# Swapping side chains in an antibody against a Vibrionales acetyltransferase

The target is a GNAT family N-acetyltransferase from Vibrionales, or possibly one domain of it: MLKIKIDLHKEEISWVTEIRQLNSDILHRHILPKLQHHSYLIDFEFNERESIGTIVSGNGNTLGHFTLL

The starting binder is an antibody Fv: VH: QVQLVQSGAEVKKPGASVKVSCKASGYTSKSNDIHWVRQAPGQGLEWMGRIEPEKGATKYAPRLQDRVTMTRDTSTSTVYMELSSLRSEDTAVYYCARLDDNPNSYEDYWGQGTTVTVSS VL: DVVMTQSPLSLPVTLGQPASISCKSSQSLPDYDPAKYLNWFQQRPGQSPRRLIYEGSKRLSGVPDRFSGSGSGTDFTLKISRVEAEDVGVYYCMQSSPKGQTFGQGTRLEIK

Structure prediction before any mutation:
């Protein structure tokens, strides 16, 4: 069980959830329902050195972050 | 009214470093990544990387990741691109850009460009 | 790295005639609709670049409707229905997928 904190910048929300593993399908299921804008193209980048994940748009812009707790 | 203003032209010797600034003026939103794109004389565009200015998260082009560092100063709304171990092929115009993905506006902003010349 | 290959590299066009620029990606972009990551930029002589098209076919604000984008899979096209003098410049495709952002080598459009 992994605890993650997800922070969406434009929606101005943060929440904590538990996931079985860190993968894009699981992240999509937790993040897509909370996106308020019509950008449904998202992907994830993870920086192991900083333990920070980035939620990116189809233009490569930052939509938010996730952090392993 | 949003405007990206870059620092002035630089002349450097091989092996030195250069640090180019890009200051945002006017209204900016929280999610305003700044992308850096360079263009050697007579050549095409090359994406160098991006920085998210609120948290400082970065992503660099793999070819440049060992030599490029992007930082920010949130108090002055300024981002910086530093390129180290300069070579003659780093001679280029360096642009900063905000490539919008706001579905209500889709307005991009580009800096005026900064010429960096690397010569011995 | 995803390599974006443009053709032609030089495109002389008679004023008022159509122009077509091709862009191919070296691998399929991630998603069921790869066009969603495809952008087109214009750089007029002596100016900063300007984005014309995002998501394969959508025009940015202020871009004339004579510019259109299309394509699927690995093959993408920018068309100008009737070239005007102000269209002189270099055109670049660019993919913005999570694999990294890469530009094509550019297509120089000139009035002959």
């Amino acid at each position: 069980m992994l605890k993650i904190k997800i922070d969406l910048h434009k929606e101005e929300i943060s929440w904590v959830t538990e996931i079985r593993q860190l993968n894009s399908d699981i992240l999509h299921r937790h993040i897509l329902p909370k996106l308020q804008h019509h950008s449904y193209l998202i992907d994830f980048e993870f920086n192991e050195r900083e333990s920070i994940g980035t939620i990116v748009s189809g233009n490569g812009n930052t939509l938010g972050h996730f952090t392993l707790l | 009214q949003v405007q990206l203003v870059q620092s002035g032209a630089e002349v450097k010797k091989p092996g030195a470093s250069v640090k180019v600034s890009c200051k945002a003026s006017g209204y900016t939103s929280k999610s305003n990544d700044i992308h850096w794109v360079r263009q050697a004389p007579g050549q095409g565009l090359e994406w160098m990387g991006r920085i998210e200015p609120e948290k400082g998260a970065t992503k660099y082009a793999p070819r440049l990741q060992d030599r490029v560092t992007m930082t920010r100063d949130t108090s002055t709304s300024t981002v910086y691109m530093e390129l180290s171990s300069l070579r003659s092929e780093d001679t280029a115009v360096y642009y900063c850009a905000r490539l919008d993905d706001n579905p209500n506006s889709y307005e991009d902003y580009w800096g005026q460009g900064t010429t960096v010349t690397v010569s011995s | 790295d995803v390599v974006m290959t443009q053709s032609p590299l030089s495109l002389p066009v008679t004023l008022g005639q159509p122009a077509s620029i091709s862009c191919k990606s070296s691998q399929s972009l991630p998603d069921y609709d790869p066009a969603k990551y495809l952008n087109w930029f214009q750089q007029r002589p002596g100016q900063s670049p300007r984005r014309l098209i995002y998501e394969g076919s959508k025009r940015l604000s202020g871009v004339p409707d004579r510019f259109s984008g299309s394509g699927s899979g690995t093959d993408f096209t920018l068309k100008i229905s009737r070239v005007e003098a102000e269209d002189v410049g270099v055109y670049y495709c660019m993919q913005s997928s999570p694999k990294g952002q890469t530009f094509g080598q550019g297509t120089r459009l000139e009035i002959k």

The site centers on the target's S57–T62 loop, flanked by H9, L41, D43, E45 and H65. Target residues have no prefix, while H: and L: mark the antibody's heavy and light chains, each numbered sequentially.

Each mutant is compared with its parent, the best design so far. All structures and effects on binding are computed, not measured.

## 1. H:E52D and H:K55Y

In CDR-H2, H:E52 rests against H9 and T62, and H:K55 against H65. The double swap yields a predicted tighter binder, which becomes the parent. H:D52 hydrogen-bonds to H9 and H:Y55 leans on it, so either could be responsible.

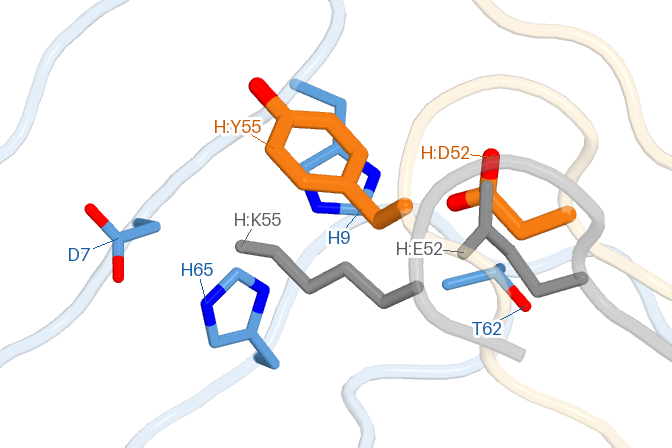
H:E52D and H:K55Y near D7, H9, T62 and H65, with old side chains gray, new ones orange and target residues blue. Only one of the repeated predictions is pictured each time, with dashes for its possible hydrogen bonds; only those that persist from model to model count as bonds in the text.

## 2. H:D52E

H:D52, hydrogen-bonded to H9, returns to glutamate. Modelled engagement intensifies, and the swap stays. The longer side chain keeps that bond and also lies against H9 and T62, suggesting that the tyrosine drove the previous gain.

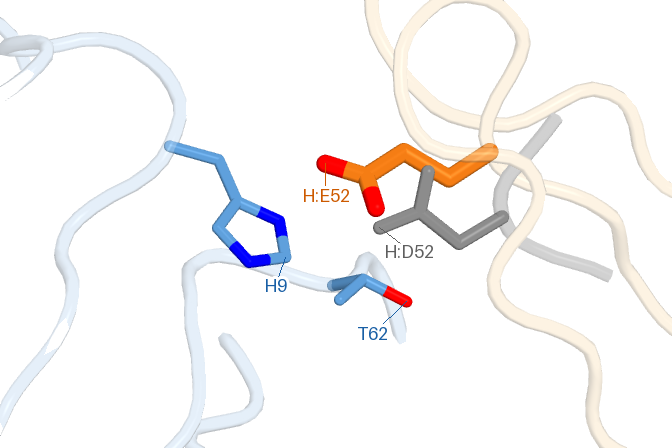
H:D52E beside H9 and T62.

## 3. L:Y37N

L:Y37 in CDR-L1 hydrogen-bonds to D43 and touches G58. With asparagine in place, predicted binding rises, giving a new parent. L:N37 bonds to N59 and the G58 backbone, the pose shifts, and H:R50 gains a salt bridge to E45. A small amide probably suits this loop's polar groups better than a bulky ring.

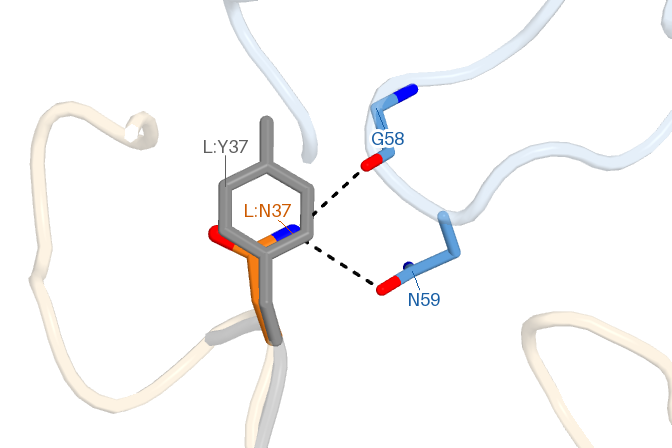
L:Y37N near G58 and N59, with the old binder laid onto the new pose.

## 4. L:N39R and L:Q101W

L:N39 in CDR-L1 has no lasting target contact, while L:Q101 in CDR-L3 hydrogen-bonds to the N59 backbone. Computed for the pair: weaker binding, so the parent stays. L:R39 reaches G58 and N59, and L:W101 keeps the backbone bond, but the pose moves and H:R50 loses E45. The added bulk may push the antibody out of position.

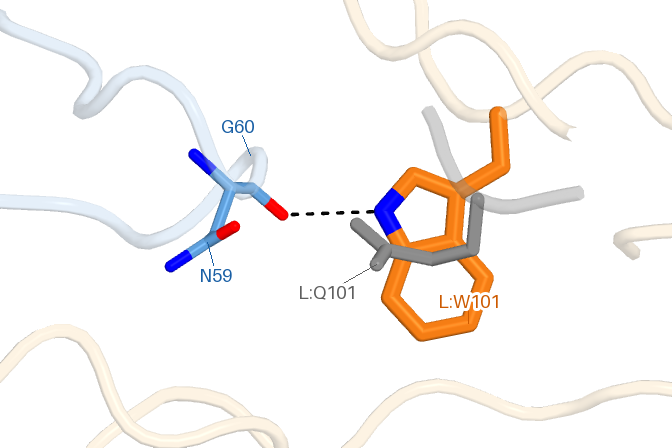
L:Q101W beside N59 and G60.

## 5. L:Q101W

Now only L:Q101, the partner of the N59 backbone, changes. The result is a looser predicted binder than the parent. Tryptophan preserves the bond, but N59 trades L:N37 for other partners. The large ring may disturb the surrounding polar network.

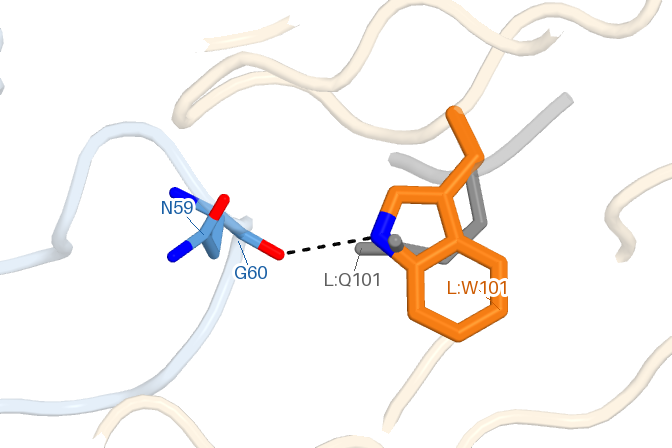
The single swap L:Q101W near N59 and G60.

## 6. L:N39R

Next is the pair's other half, at L:N39, which has no consistent target partner. Predicted engagement wanes sharply. No reliable pose emerges, so crowding by arginine is only a guess, and the double mutant's milder loss goes unexplained.

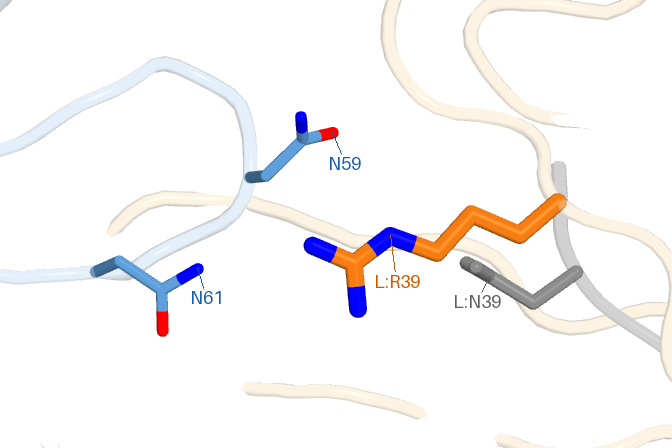
L:N39R near N59 and N61.

## 7. H:D100R and L:N37Y

H:D100 in CDR-H3 forms a salt bridge with K10, and L:N37 bonds to G58 and N59. With both swaps in place, modelled binding falls steeply. H:R100 only grazes N61, while L:Y37 rests on L41 and G58 without those hydrogen bonds. Reversing a charge near a lysine and removing the amide probably both cost something.

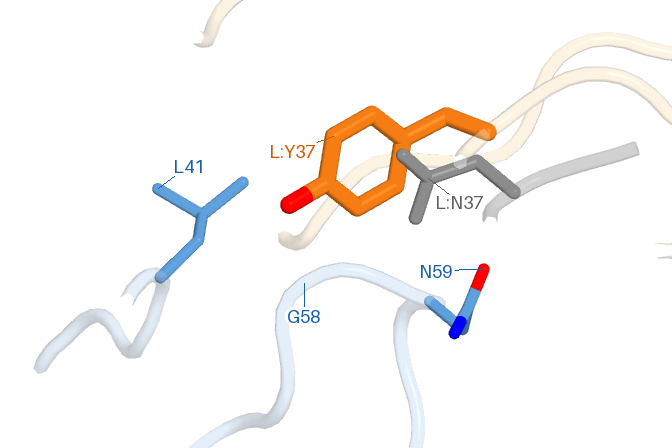
L:N37Y among L41, G58 and N59.

## 8. L:D31Y

L:D31 in CDR-L1 hydrogen-bonds to S39. Computed for tyrosine: essentially unaltered binding, and the swap is not kept. The ring settles against L41, so a hydrophobic contact may offset the lost polar one.

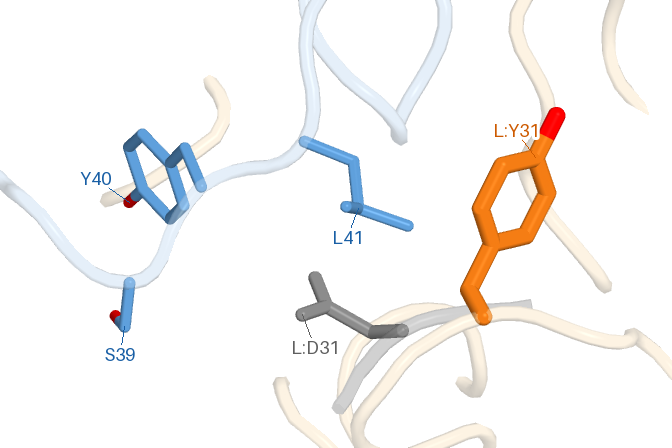
L:D31Y beside S39, Y40 and L41.

## 9. H:L99N and L:Q101T

H:L99 in CDR-H3 bonds to N61 through its own backbone, and L:Q101 holds the N59 backbone. This mutant is predicted to bind far more loosely than the parent. H:N99 still bonds to N61, but the shorter L:T101 loses touch, and H:H35 and H:R50 lose bonds too. The network around the loop seems to unravel, though neither swap can be singled out.

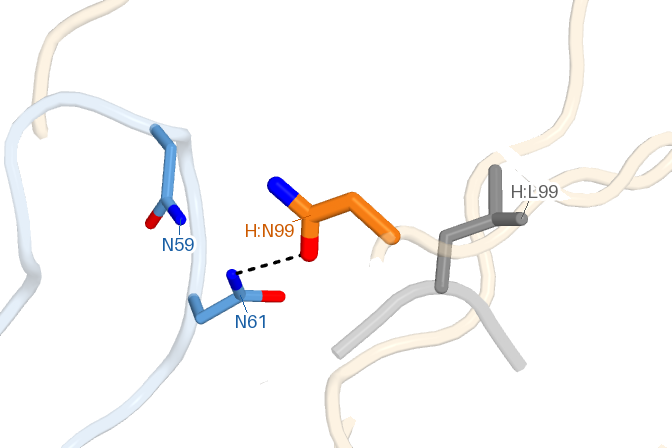
H:L99N near N59 and N61.

## 10. H:E52Y and L:P98Q

H:E52 sits against T62 and H65, and L:P98 in CDR-L3 against L41, D43 and G58. Engagement wanes in the prediction. Both replacements make broad contact, H:Y52 adding H9 and L:Q98 adding V56 and S57. However, H:D33 loses its hold on N61 and the T62 backbone, which may outweigh those additions.

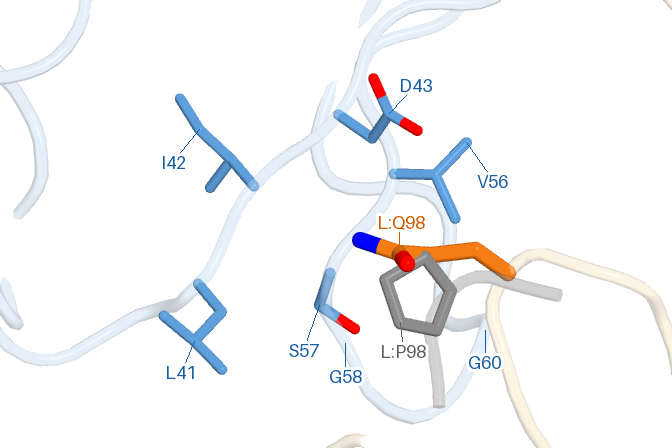
L:P98Q among L41, D43, V56, S57 and G58.

## 11. H:Y55K

H:Y55 lies against I52 and H65. With lysine back in place, predicted binding stays about level, and the parent keeps tyrosine. Lysine still touches H65. The ring's earlier advantage may have faded with the pose shift that accompanied L:Y37N.

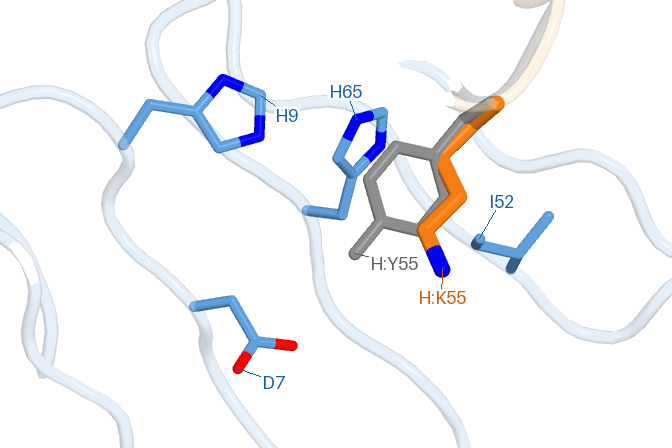
H:Y55K near D7, H9, I52 and H65.

## 12. H:S31Q

H:S31 in CDR-H1 touches H9 and hydrogen-bonds to it. Computed for glutamine: much the same binding, so serine stays. H:Q31 keeps the contact without the bond, which suggests that this bond contributes little.

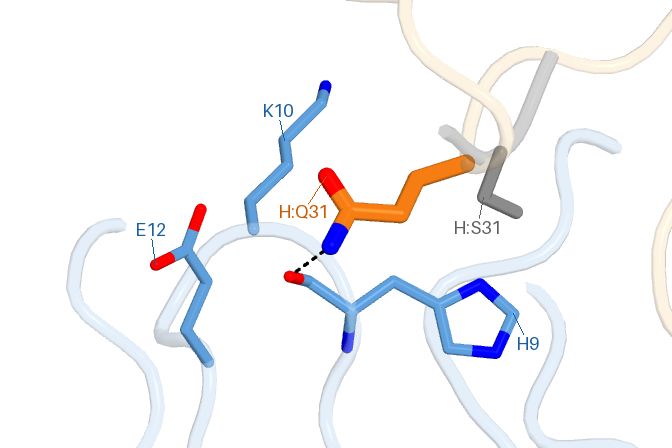
H:S31Q beside H9, K10 and E12.

## 13. H:D33F

H:D33 in CDR-H1 nestles against N61 and T62, bonding to both the side chain and backbone of T62. Phenylalanine makes a far looser predicted binder than the parent. The complex cannot be placed with confidence, but a phenyl ring could not supply those hydrogen bonds.

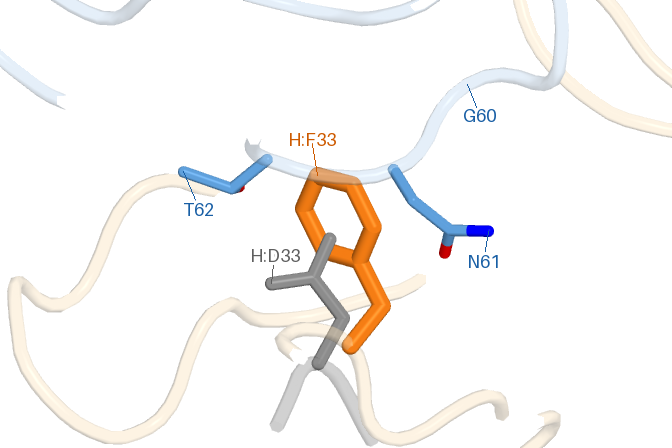
H:D33F laid onto the parent's pose, near G60, N61 and T62.

## 14. H:D33L

The same aspartate, with its bonds to T62, now becomes leucine. Modelled engagement drops sharply, again without a trustworthy pose. Leucine is much nearer aspartate in size, so lost polarity explains both mutants better than bulk alone.

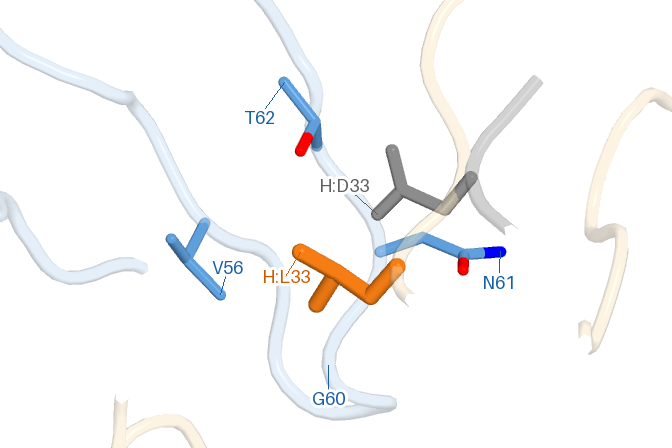
H:D33L near V56, G60, N61 and T62.

## 15. H:Y55P and L:S97D

H:Y55 contacts I52 and H65, while L:S97 in CDR-L3 shares a backbone-to-backbone hydrogen bond with G60. With both swaps in place, predicted binding falls a long way. Neither new residue keeps a stable contact, the pose shifts, and H:R50 loses E45. Proline may distort CDR-H2, or aspartate may sit poorly beside the target loop, but the pair cannot separate these ideas.

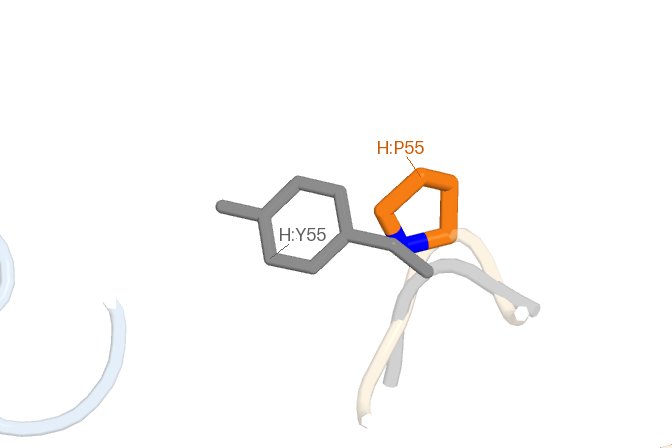
H:Y55P, with the old binder laid onto the new pose and no target residue close enough to draw.

## What this target wants

The best design is mutant 3, which carries H:K55Y and L:Y37N: VH: QVQLVQSGAEVKKPGASVKVSCKASGYTSKSNDIHWVRQAPGQGLEWMGRIEPEYGATKYAPRLQDRVTMTRDTSTSTVYMELSSLRSEDTAVYYCARLDDNPNSYEDYWGQGTTVTVSS VL: DVVMTQSPLSLPVTLGQPASISCKSSQSLPDYDPAKNLNWFQQRPGQSPRRLIYEGSKRLSGVPDRFSGSGSGTDFTLKISRVEAEDVGVYYCMQSSPKGQTFGQGTRLEIK

It is predicted to bind far better than the start, with moderate confidence in the modelled interface.

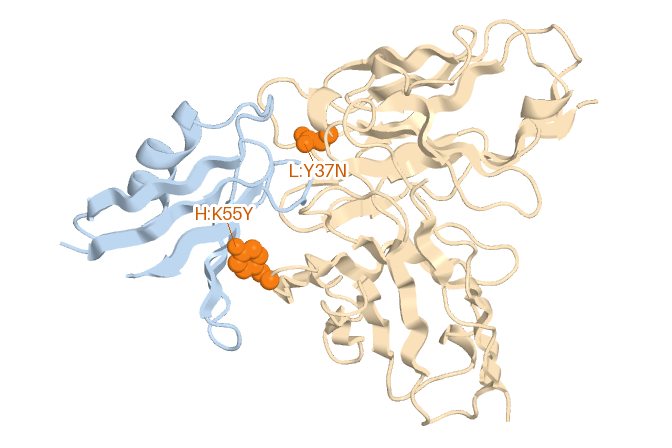
The final complex, with the target pale blue, the binder pale orange and side chains that differ from the start as orange spheres.

The predictions favor a close polar fit around the S57–T62 loop: aspartate at H:33 for T62, asparagine at L:37 for G58 and N59, and glutamine at L:101 for the N59 backbone. Beside the loop, they prefer glutamate to aspartate at H:52. The salt bridges from H:R50 to E45 and from H:D100 to K10 look worth keeping, though neither is tested in isolation.

H:31, L:31 and H:55 are more forgiving, each tolerating a swap that retains some target contact. The changes to avoid are hydrophobic residues at H:33 and bulky ones at L:37, L:39 or L:101. In these models, extra contacts seldom make up for disturbing the hydrogen bonds around the loop.